# Substitutions in a minibinder against a bacterial VOC domain-containing protein

The target was a bacterial VOC domain-containing protein.

Target sequence: MRMKLRNVLIVVKDIEKSKQFYHDLFGLDMVLDNDGNMILTEGLVLQEEKIWREFLQKEIIPENHSCELYFEERDIEAFVQKLERLYPSVKYVNRLMTHSWGQKVIRFYDLDGNLIEVGTPM

Starting binder sequence: GLADIDEILVSVQKNLARLESIEPQVEEDEYRSAAAGYRALIAKAKRIRAEYPGDEAALKAYEFEIQKEQMGLSNRLYAIMEAVKRANQ

Structure prediction before any mutation:
């Protein structure tokens, strides 16, 4: 039997603000609210940090670069304009750039230091 | 903050109600198993609340256990909801 990758969990300090962030930028919506844990569309799970720290008995390390969320966007210039308008304090890893093969990408952190990459379709 | 036992109980009951609302569209064995999980967790939460009145440290420890169990039930409910959605497309 093949296992299914059901969810990807990211840790956030404020679930309601992160819900709004992922909705505003990527159109994700709430599916289930578990009071300190929230499942969004596409299987992205927002996990409240204080609960998760106590549960694991481990520190949560923002900007650790151990993984990234990747989103595809055809009109990446419009996306960047939206990002800068709605979240002007966002912290970039790299500004919008174009690879030699034509793909455009931008990398930044969400509100809690989780790495996001947005790229044009190949 | 962190949810207390009463807030968790409301949340679990709400998710069970969500599962119950789609019962006709869920395979019988899958529904029965998922609903039994939620009902067992509700009973567990009520028992713990009754057993440790005013004992904040004991309740806090069990709250984390119950939240972990709810996360598992929610992942299952989400998978059920996605399967129902695909069947209706």
């Amino acid at each position: 039997m093949r296992m299914k990758l059901r969810n990807v969990l990211i840790v956030v300090k404020d679930i309601e603000k992160s819900k709004q962030f992922y909705h505003d930028l990527f159109g994700l919506d709430m599916v289930l609210d578990n009071d300190g844990n929230m499942i969004l569309t596409e299987g992205l799970v927002l996990q409240e940090e204080k609960i998760w720290r106590e549960f694991l008995q481990k520190e949560i390390i923002p900007e650790n670069h151990s993984c990234e969320l990747y989103f595809e966007e055809r009109d990446i210039e419009a996306f960047v304009q939206k990002l800068e308008r709605l979240y002007p304090s966002v912290k970039y890893v790299n500004r919008l750039m174009t690879h030699s093969w034509g793909q455009k990408v931008i990398r930044f952190y969400d509100l809690d230091g989780n790495l996001i990459e947005v790229g044009t379709p190949m | 903050g962190l949810a207390d036992i009463d807030e968790i109980l409301v949340s679990v009951q709400k998710n069970l109600a969500r599962l119950e609302s789609i019962e006709p569209q869920v395979e019988e064995d899958e529904y029965r198993s998922a609903a039994a999980g939620y009902r067992a967790l509700i009973a567990k939460a009520k028992r713990i609340r009754a057993e440790y009145p005013g004992d904040e440290a004991a309740l806090k420890a069990y709250e984390f256990e119950i939240q972990k169990e709810q996360m598992g039930l929610s992942n299952r409910l989400y998978a059920i909801m996605e399967a129902v959605k695909r069947a209706n497309q």

All structures and binding outcomes were predicted by computation, not measured.

## 1. I8T and A79Y

In the starting binder, I8 on helix 1 grazed target D35, and A79 on helix 3 rested against target R6. Together, I8T and A79Y were predicted to leave binding about the same, so the starting design remained the parent. T8 formed a hydrogen bond to D35 and Y79 stayed against R6, but binder E63 now lay near the similarly charged D35, possibly offsetting any gain.

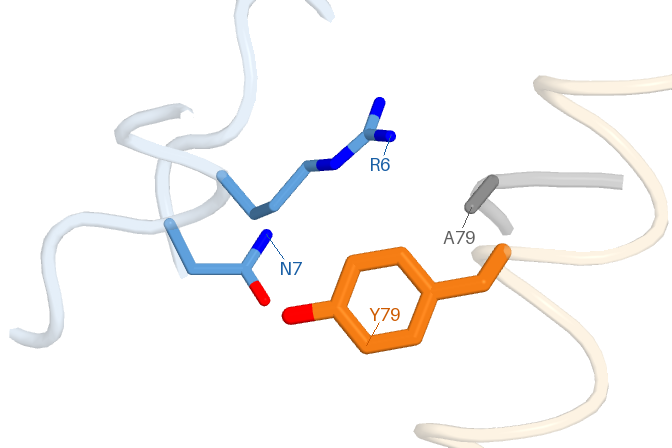
A79Y beside target R6 and N7, with the old side chain in gray, the new one in orange and target residues in blue. Each close-up shows one of several predicted models, with close polar atoms joined by dashes; the discussion ignores those that don't recur across predictions.

## 2. Y78F

Binder Y78, on helix 3, contacted target I39 and G43 and hydrogen-bonded to the G43 backbone. Removing its hydroxyl was predicted to improve binding, and this variant became the parent. F78 lost the hydrogen bond but kept both neighbors and added target V31. This largely nonpolar patch probably suited a plain aromatic ring better than a hydroxyl, which is costly to withdraw from water.

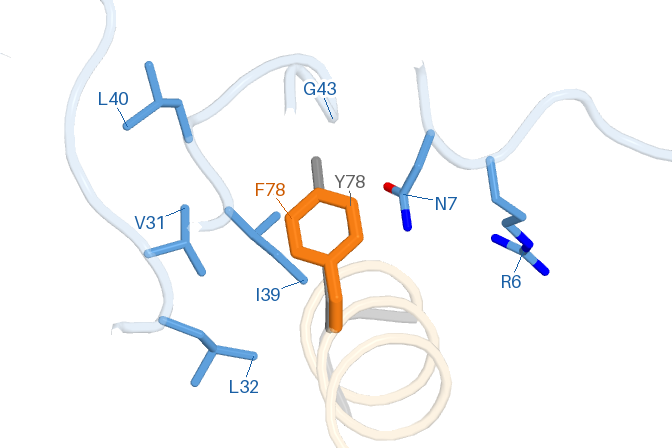
Y78F among target residues including V31, I39 and G43.

## 3. R18V and Q70M

R18 on binder helix 1 hydrogen-bonded to the backbone of target V31, while Q70 on helix 3 lay against target N34. The predicted effect of replacing both was negative, and the parent was kept. V18 only brushed target L32, M70 remained against N34, and binder M71 lost contact with target W52. Valine's side chain cannot donate a hydrogen bond, a plausible cost, although either substitution could have been responsible.

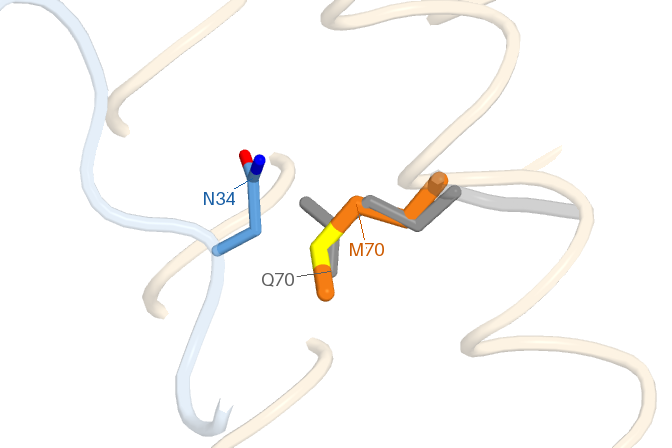
Q70M next to target N34.

## 4. E7D and S11N

On binder helix 1, E7 lightly touched target D35, and S11 skimmed target D33 and D35. The two substitutions were predicted to be harmless but brought no advantage, and neither was retained. N11 met D35 with a hydrogen bond, and binder N15 gained one to the D33 backbone. These bonds may simply have replaced equivalent ones to water.

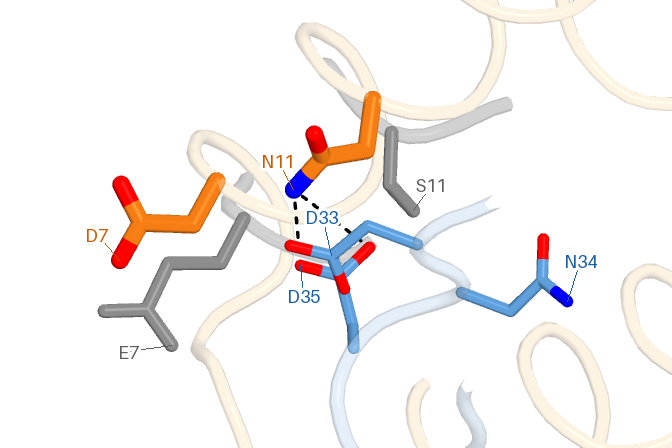
S11N and E7D near target D33, N34 and D35.

## 5. F64L and S74D

Both positions lay on binder helix 3, where F64 contacted target E54 and F55, and S74 hydrogen-bonded to target N34. The pair was predicted to impair binding severely and was dropped. No reliable bound structure emerged, so contacts could not explain the result. Placing a charged aspartate near nonpolar target L32 and I39 may have been costly, but its effect was not separated from that of F64L.

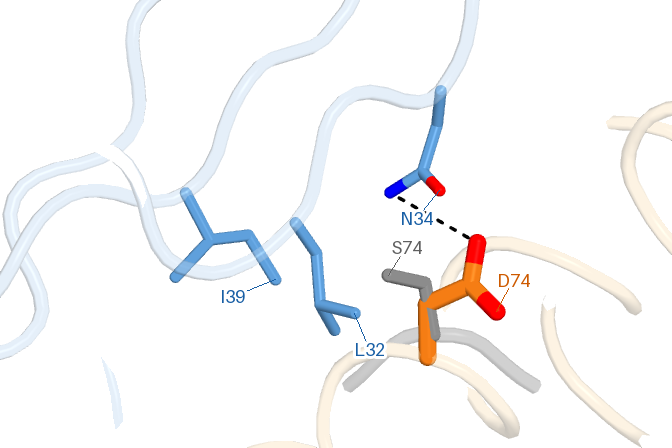
S74D with target L32, N34 and I39.

## 6. F78Y and A79Q

On binder helix 3, F78 sat against target V31, I39 and G43, and A79 against target R6. Restoring tyrosine while introducing glutamine had a strongly negative predicted effect, leaving the parent unchanged. The binder could not be placed on the target with confidence. Because this variant differed from the starting design only by A79Q, glutamine appeared poorly tolerated, at least beside Y78.

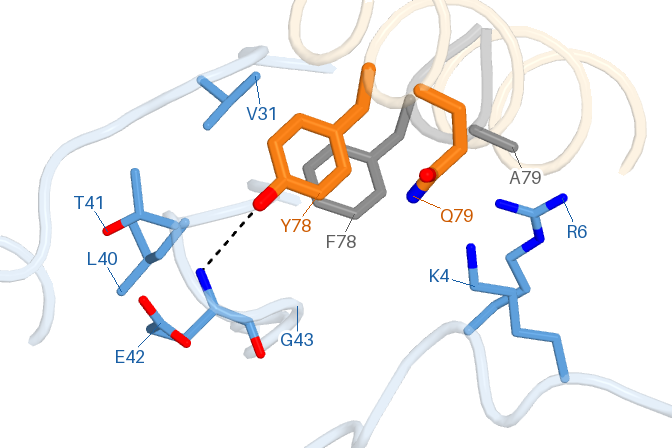
F78Y and A79Q with target residues including R6, V31 and G43.

## 7. A58K

A58, on binder helix 3, had no consistent contact with the target. Lysine was predicted to make little difference and was not carried forward. K58 likewise found no lasting partner, probably because the position lay outside the interface.

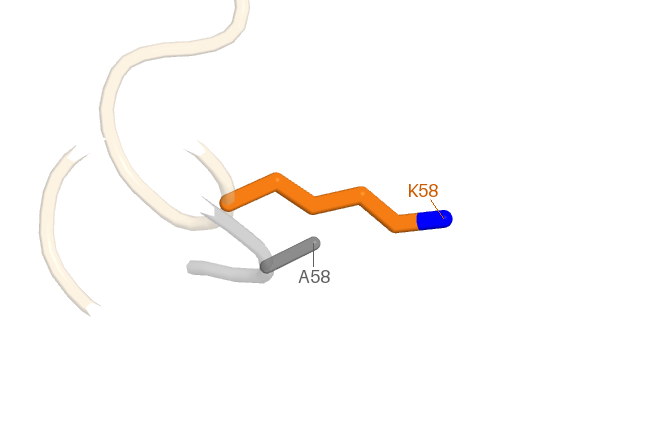
A58K, with no target residue near enough to be drawn.

## 8. F64I and Q67R

Along binder helix 3, F64 leaned on target E54 and F55, while Q67 made only marginal contact with target D35 and I51. This combination was predicted to boost binding greatly and became the parent.

R67 formed a salt bridge with D35, hydrogen-bonded to its backbone and lay against I51, whereas I64 had no stable target contact. Elsewhere, binder K60 paired with target E54, binder S11 met target N34, and binder Q70 bonded to the N34 backbone. Binder L2 and M71 lost contact with target I51 and N37, respectively. Arginine's long aliphatic stem and positive tip plausibly suited the neighboring nonpolar and acidic residues, though removing the ring at 64 may also have helped the helix settle.

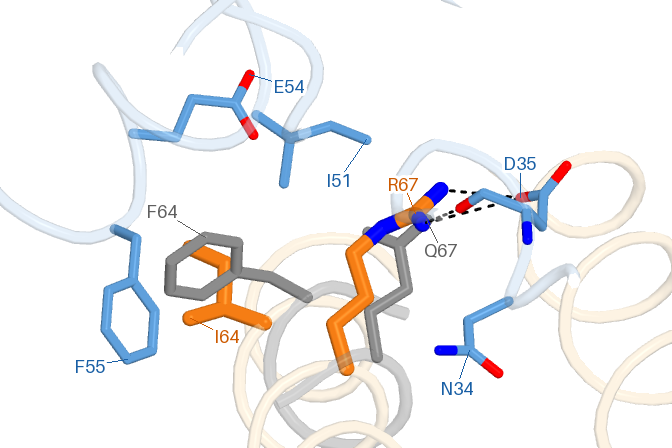
Q67R and F64I with target N34, D35, I51, E54 and F55.

## 9. N15H

Binder N15, on helix 1, hydrogen-bonded to target N34. Histidine here was predicted to be very harmful, so asparagine stayed. H15 still bonded to N34, and also reached target L32 and the D33 backbone. Binder S11 exchanged its N34 contact for a hydrogen bond to that backbone. These contacts did not account for the loss, although the bulkier ring may have strained the fit.

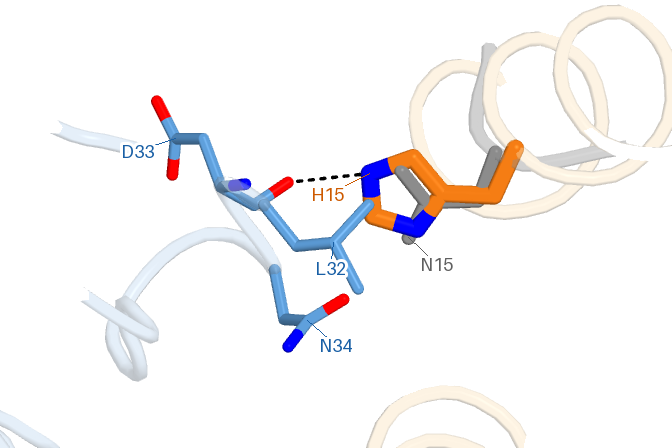
N15H beside target L32, D33 and N34.

## 10. E7R and N75F

E7 on binder helix 1 held a negative charge near target D35, and N75 on helix 3 hydrogen-bonded to target N7. The predicted effect of the substitutions was positive, and both passed into the parent. Binder R7 formed a salt bridge with D35, while F75 spread across target N7, I39 and V45. Turning repulsion into attraction and covering nonpolar strand residues were both plausible benefits, but their shares could not be separated.

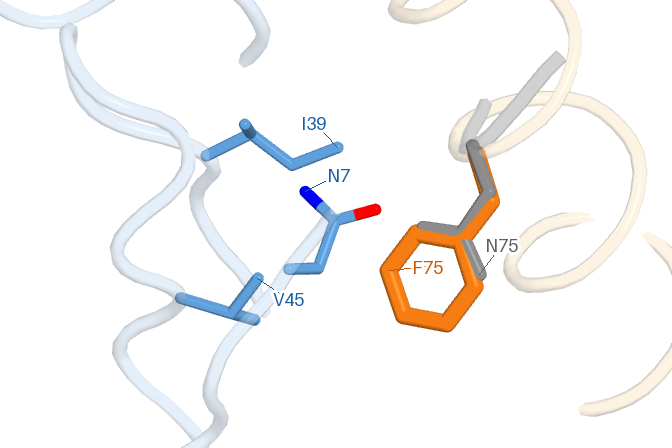
N75F with target N7, I39 and V45.

## 11. R86E

Near the end of binder helix 3, R86 sat close to the positive target residues K4 and R6. Reversing its charge had an essentially neutral predicted effect, and the parent was retained. E86 formed a salt bridge with K4, and binder I64 gained contact with target F55. Water may have screened the charges at this edge of the interface enough to make their sign unimportant.

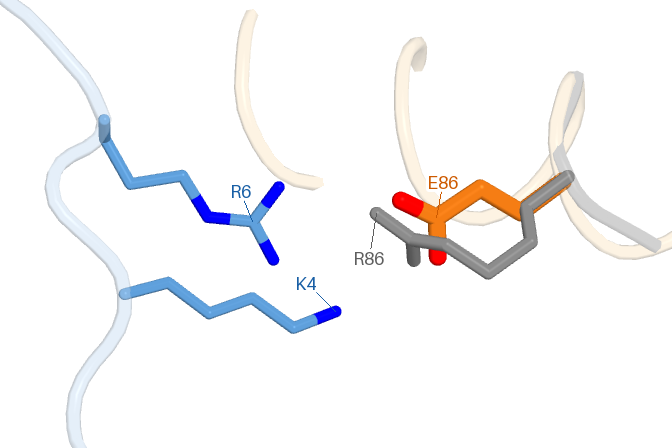
R86E near target K4 and R6.

## 12. Q70M and A79M

On binder helix 3, Q70 touched target N34 and hydrogen-bonded to its backbone, while A79 adjoined target R6. Methionine at both sites was predicted to diminish binding, and the variant was set aside.

Each methionine kept its neighbor, but the hydrogen bond disappeared. Binder F75 traded target I39 and V45 for R6, and binder M71 lost target W52, although binder R7 and I64 gained packing against target D35 and F55, respectively. Both variants containing Q70M lost the W52 contact, suggesting, without isolating the cause, that glutamine helped position the helix.

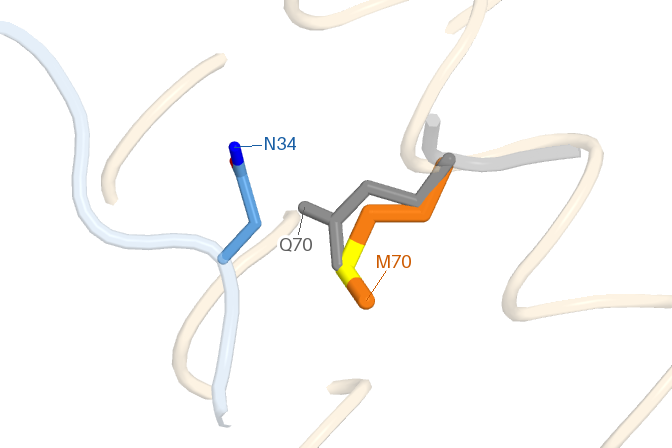
Q70M alongside target N34.

## 13. R7Y and A79D

R7 on binder helix 1 formed a salt bridge with target D35, and A79 on helix 3 contacted target R6. These substitutions were predicted to diminish binding sharply, and neither was kept. Y7 scarcely reached D35, D79 gained a salt bridge with R6, and binder M71 parted from target W52. The new ion pair apparently could not make up for the lost interactions, or aspartate carried a cost of its own.

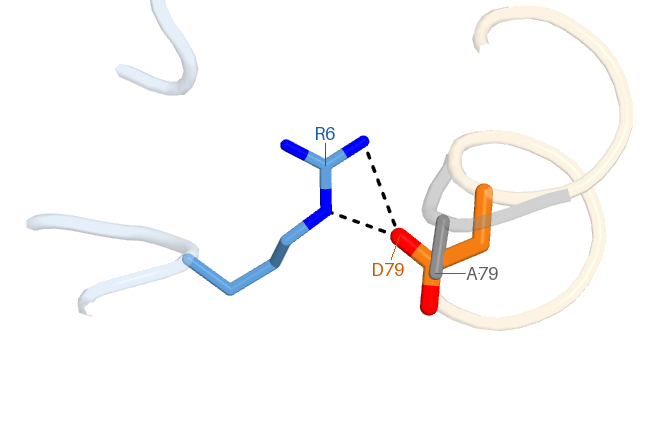
A79D next to target R6.

## 14. I8L and K60A

Binder I8, on helix 1, lay at the fringe of target D35, while K60 on helix 3 formed a salt bridge with target E54. Predicted binding was about the same after both substitutions, and the parent stood. L8 only grazed target N34 and D35, A60 had no persistent partner, and binder S11 lost contact with N34. The K60 salt bridge therefore seemed dispensable.

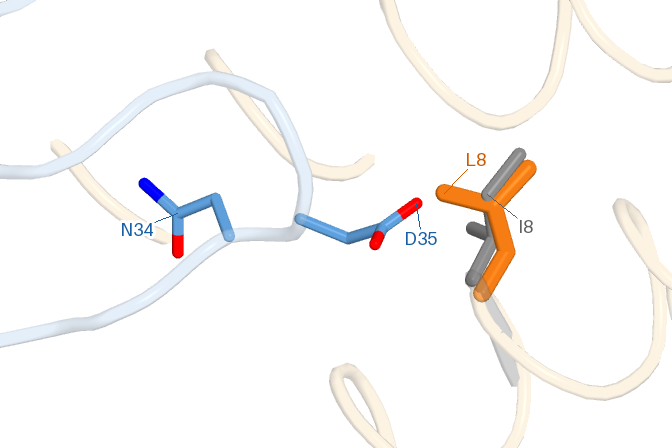
I8L near target N34 and D35.

## 15. M71L

M71, midway along binder helix 3, rested against target W52. Leucine was predicted to be harmless, though without benefit, and was not adopted. L71 made only glancing contact with target N37, W52 and F55. Close packing against W52 thus appeared unnecessary, and its loss alone probably did not explain the earlier declines.

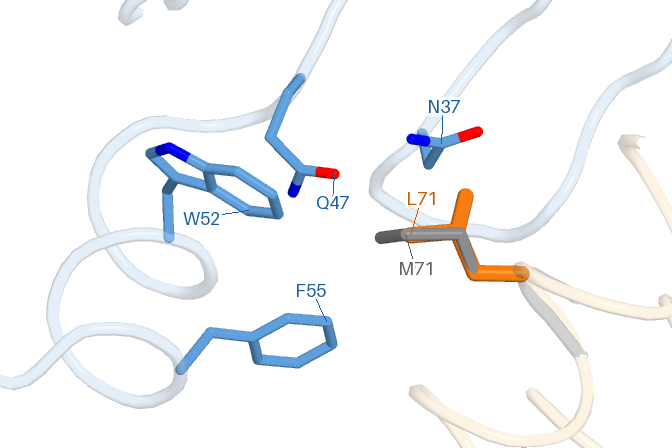
M71L among target N37, Q47, W52 and F55.

## 16. N15K and M81W

N15 on binder helix 1 hydrogen-bonded to target N34, and M81 on helix 3 covered target V31 and L32. The predicted effect was negative, so both original residues remained. K15 stretched along target L32, D33 and N34, bonding to the D33 backbone instead of N34, while W81 kept only V31. Binder S11 again shifted from N34 to the D33 backbone. The resemblance to N15H suggested that larger residues fit poorly at 15, though tryptophan may have contributed.

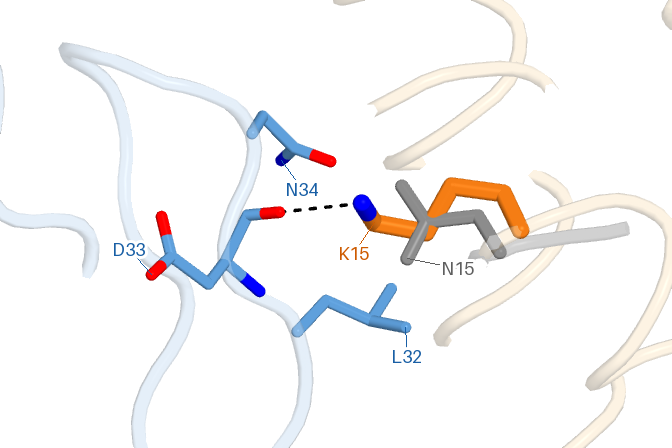
N15K with target L32, D33 and N34.

## 17. S74M

The small S74 on binder helix 3 made a hydrogen bond to target N34. Methionine was predicted to impair binding and was not retained. M74 contacted target L32, N34, N37 and I39, and binder F78 reached target N7, but the hydrogen bond was gone. A small, neutral polar group probably suited this space better than extra nonpolar bulk.

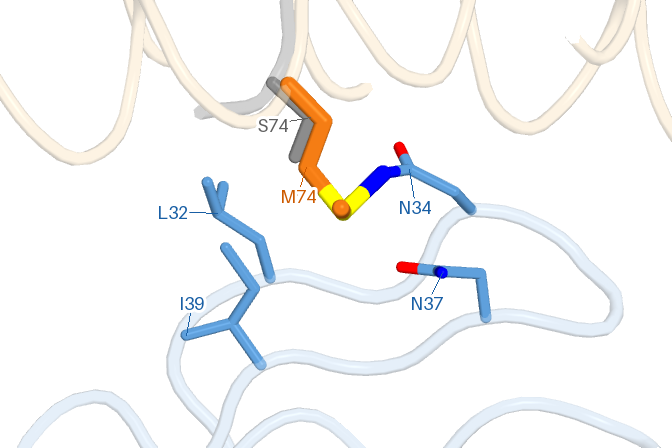
S74M among target L32, N34, N37 and I39.

## 18. K68R and R86E

On binder helix 3, K68 lay against target F55, and R86 faced the like charges of target K4 and R6. The pair was predicted to be neither helpful nor harmful, and the parent was unchanged. R68 kept the F55 contact and added a hydrogen bond to its backbone, E86 paired with K4, and binder I64 met F55. Since R86E alone had also been neutral, the added hydrogen bond seemed to contribute little.

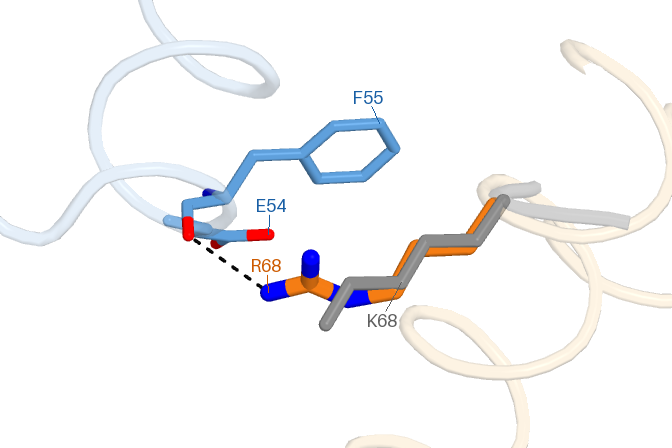
K68R beside target E54 and F55.

## 19. I64R and F78Y

Within binder helix 3, I64 just brushed target E54, and F78 contacted target V31, I39 and G43. This variant was predicted to be harmful and was not carried forward. R64 remained only loosely in touch with E54. Y78 kept the ring's contacts, regained the G43 backbone hydrogen bond and reached target N7, which binder F75 no longer touched. The outcome agreed with the earlier preference for phenylalanine at 78, although I64R may have added to the loss.

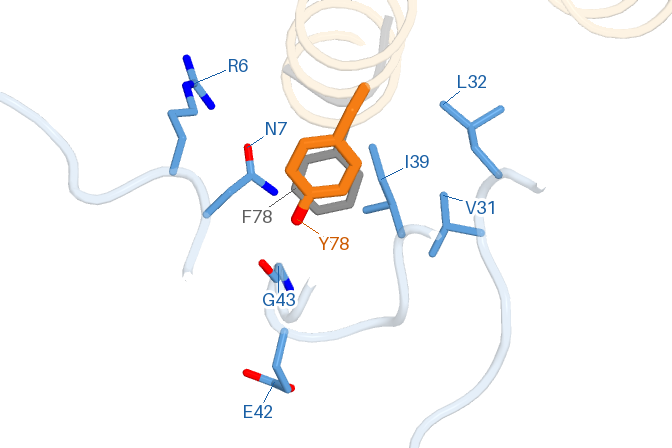
F78Y with target residues including N7, V31, I39 and G43.

## Final design and target preferences

The best design was variant 10, which carried E7R, F64I, Q67R, N75F and Y78F. It was predicted to bind far better than the starting design, and its interface was modeled with confidence.

Final binder sequence: GLADIDRILVSVQKNLARLESIEPQVEEDEYRSAAAGYRALIAKAKRIRAEYPGDEAALKAYEIEIRKEQMGLSFRLFAIMEAVKRANQ

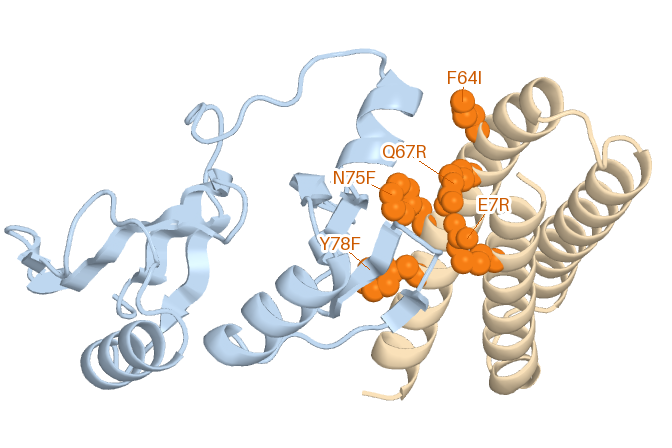
The final complex, with the target in pale blue, the binder in pale orange and side chains that differ from the start as orange spheres.

The predictions favored nonpolar side chains over the target's strand residues V31, L32, I39 and V45: phenylalanine at binder positions 75 and 78, supported by L77 and M81. Around target D35, they favored arginine at binder positions 7 and 67, with the latter also covering target I51. Of the retained substitutions, only Y78F was assessed alone; R7 arrived with F75, and R67 with I64.

Around target N34, the predictions favored neutral hydrogen-bonding residues, namely binder N15, Q70 and S74. They argued against larger side chains at 15 or 74 and a hydroxyl on the ring at 78. Less directly, paired substitutions cautioned against methionine at 70, aspartate at 74 and removing binder R18, and no variant replacing A79 improved on its parent. Charge changes at binder positions 58, 60 and 86 mattered little, and additional contacts alone did not reliably improve predicted binding.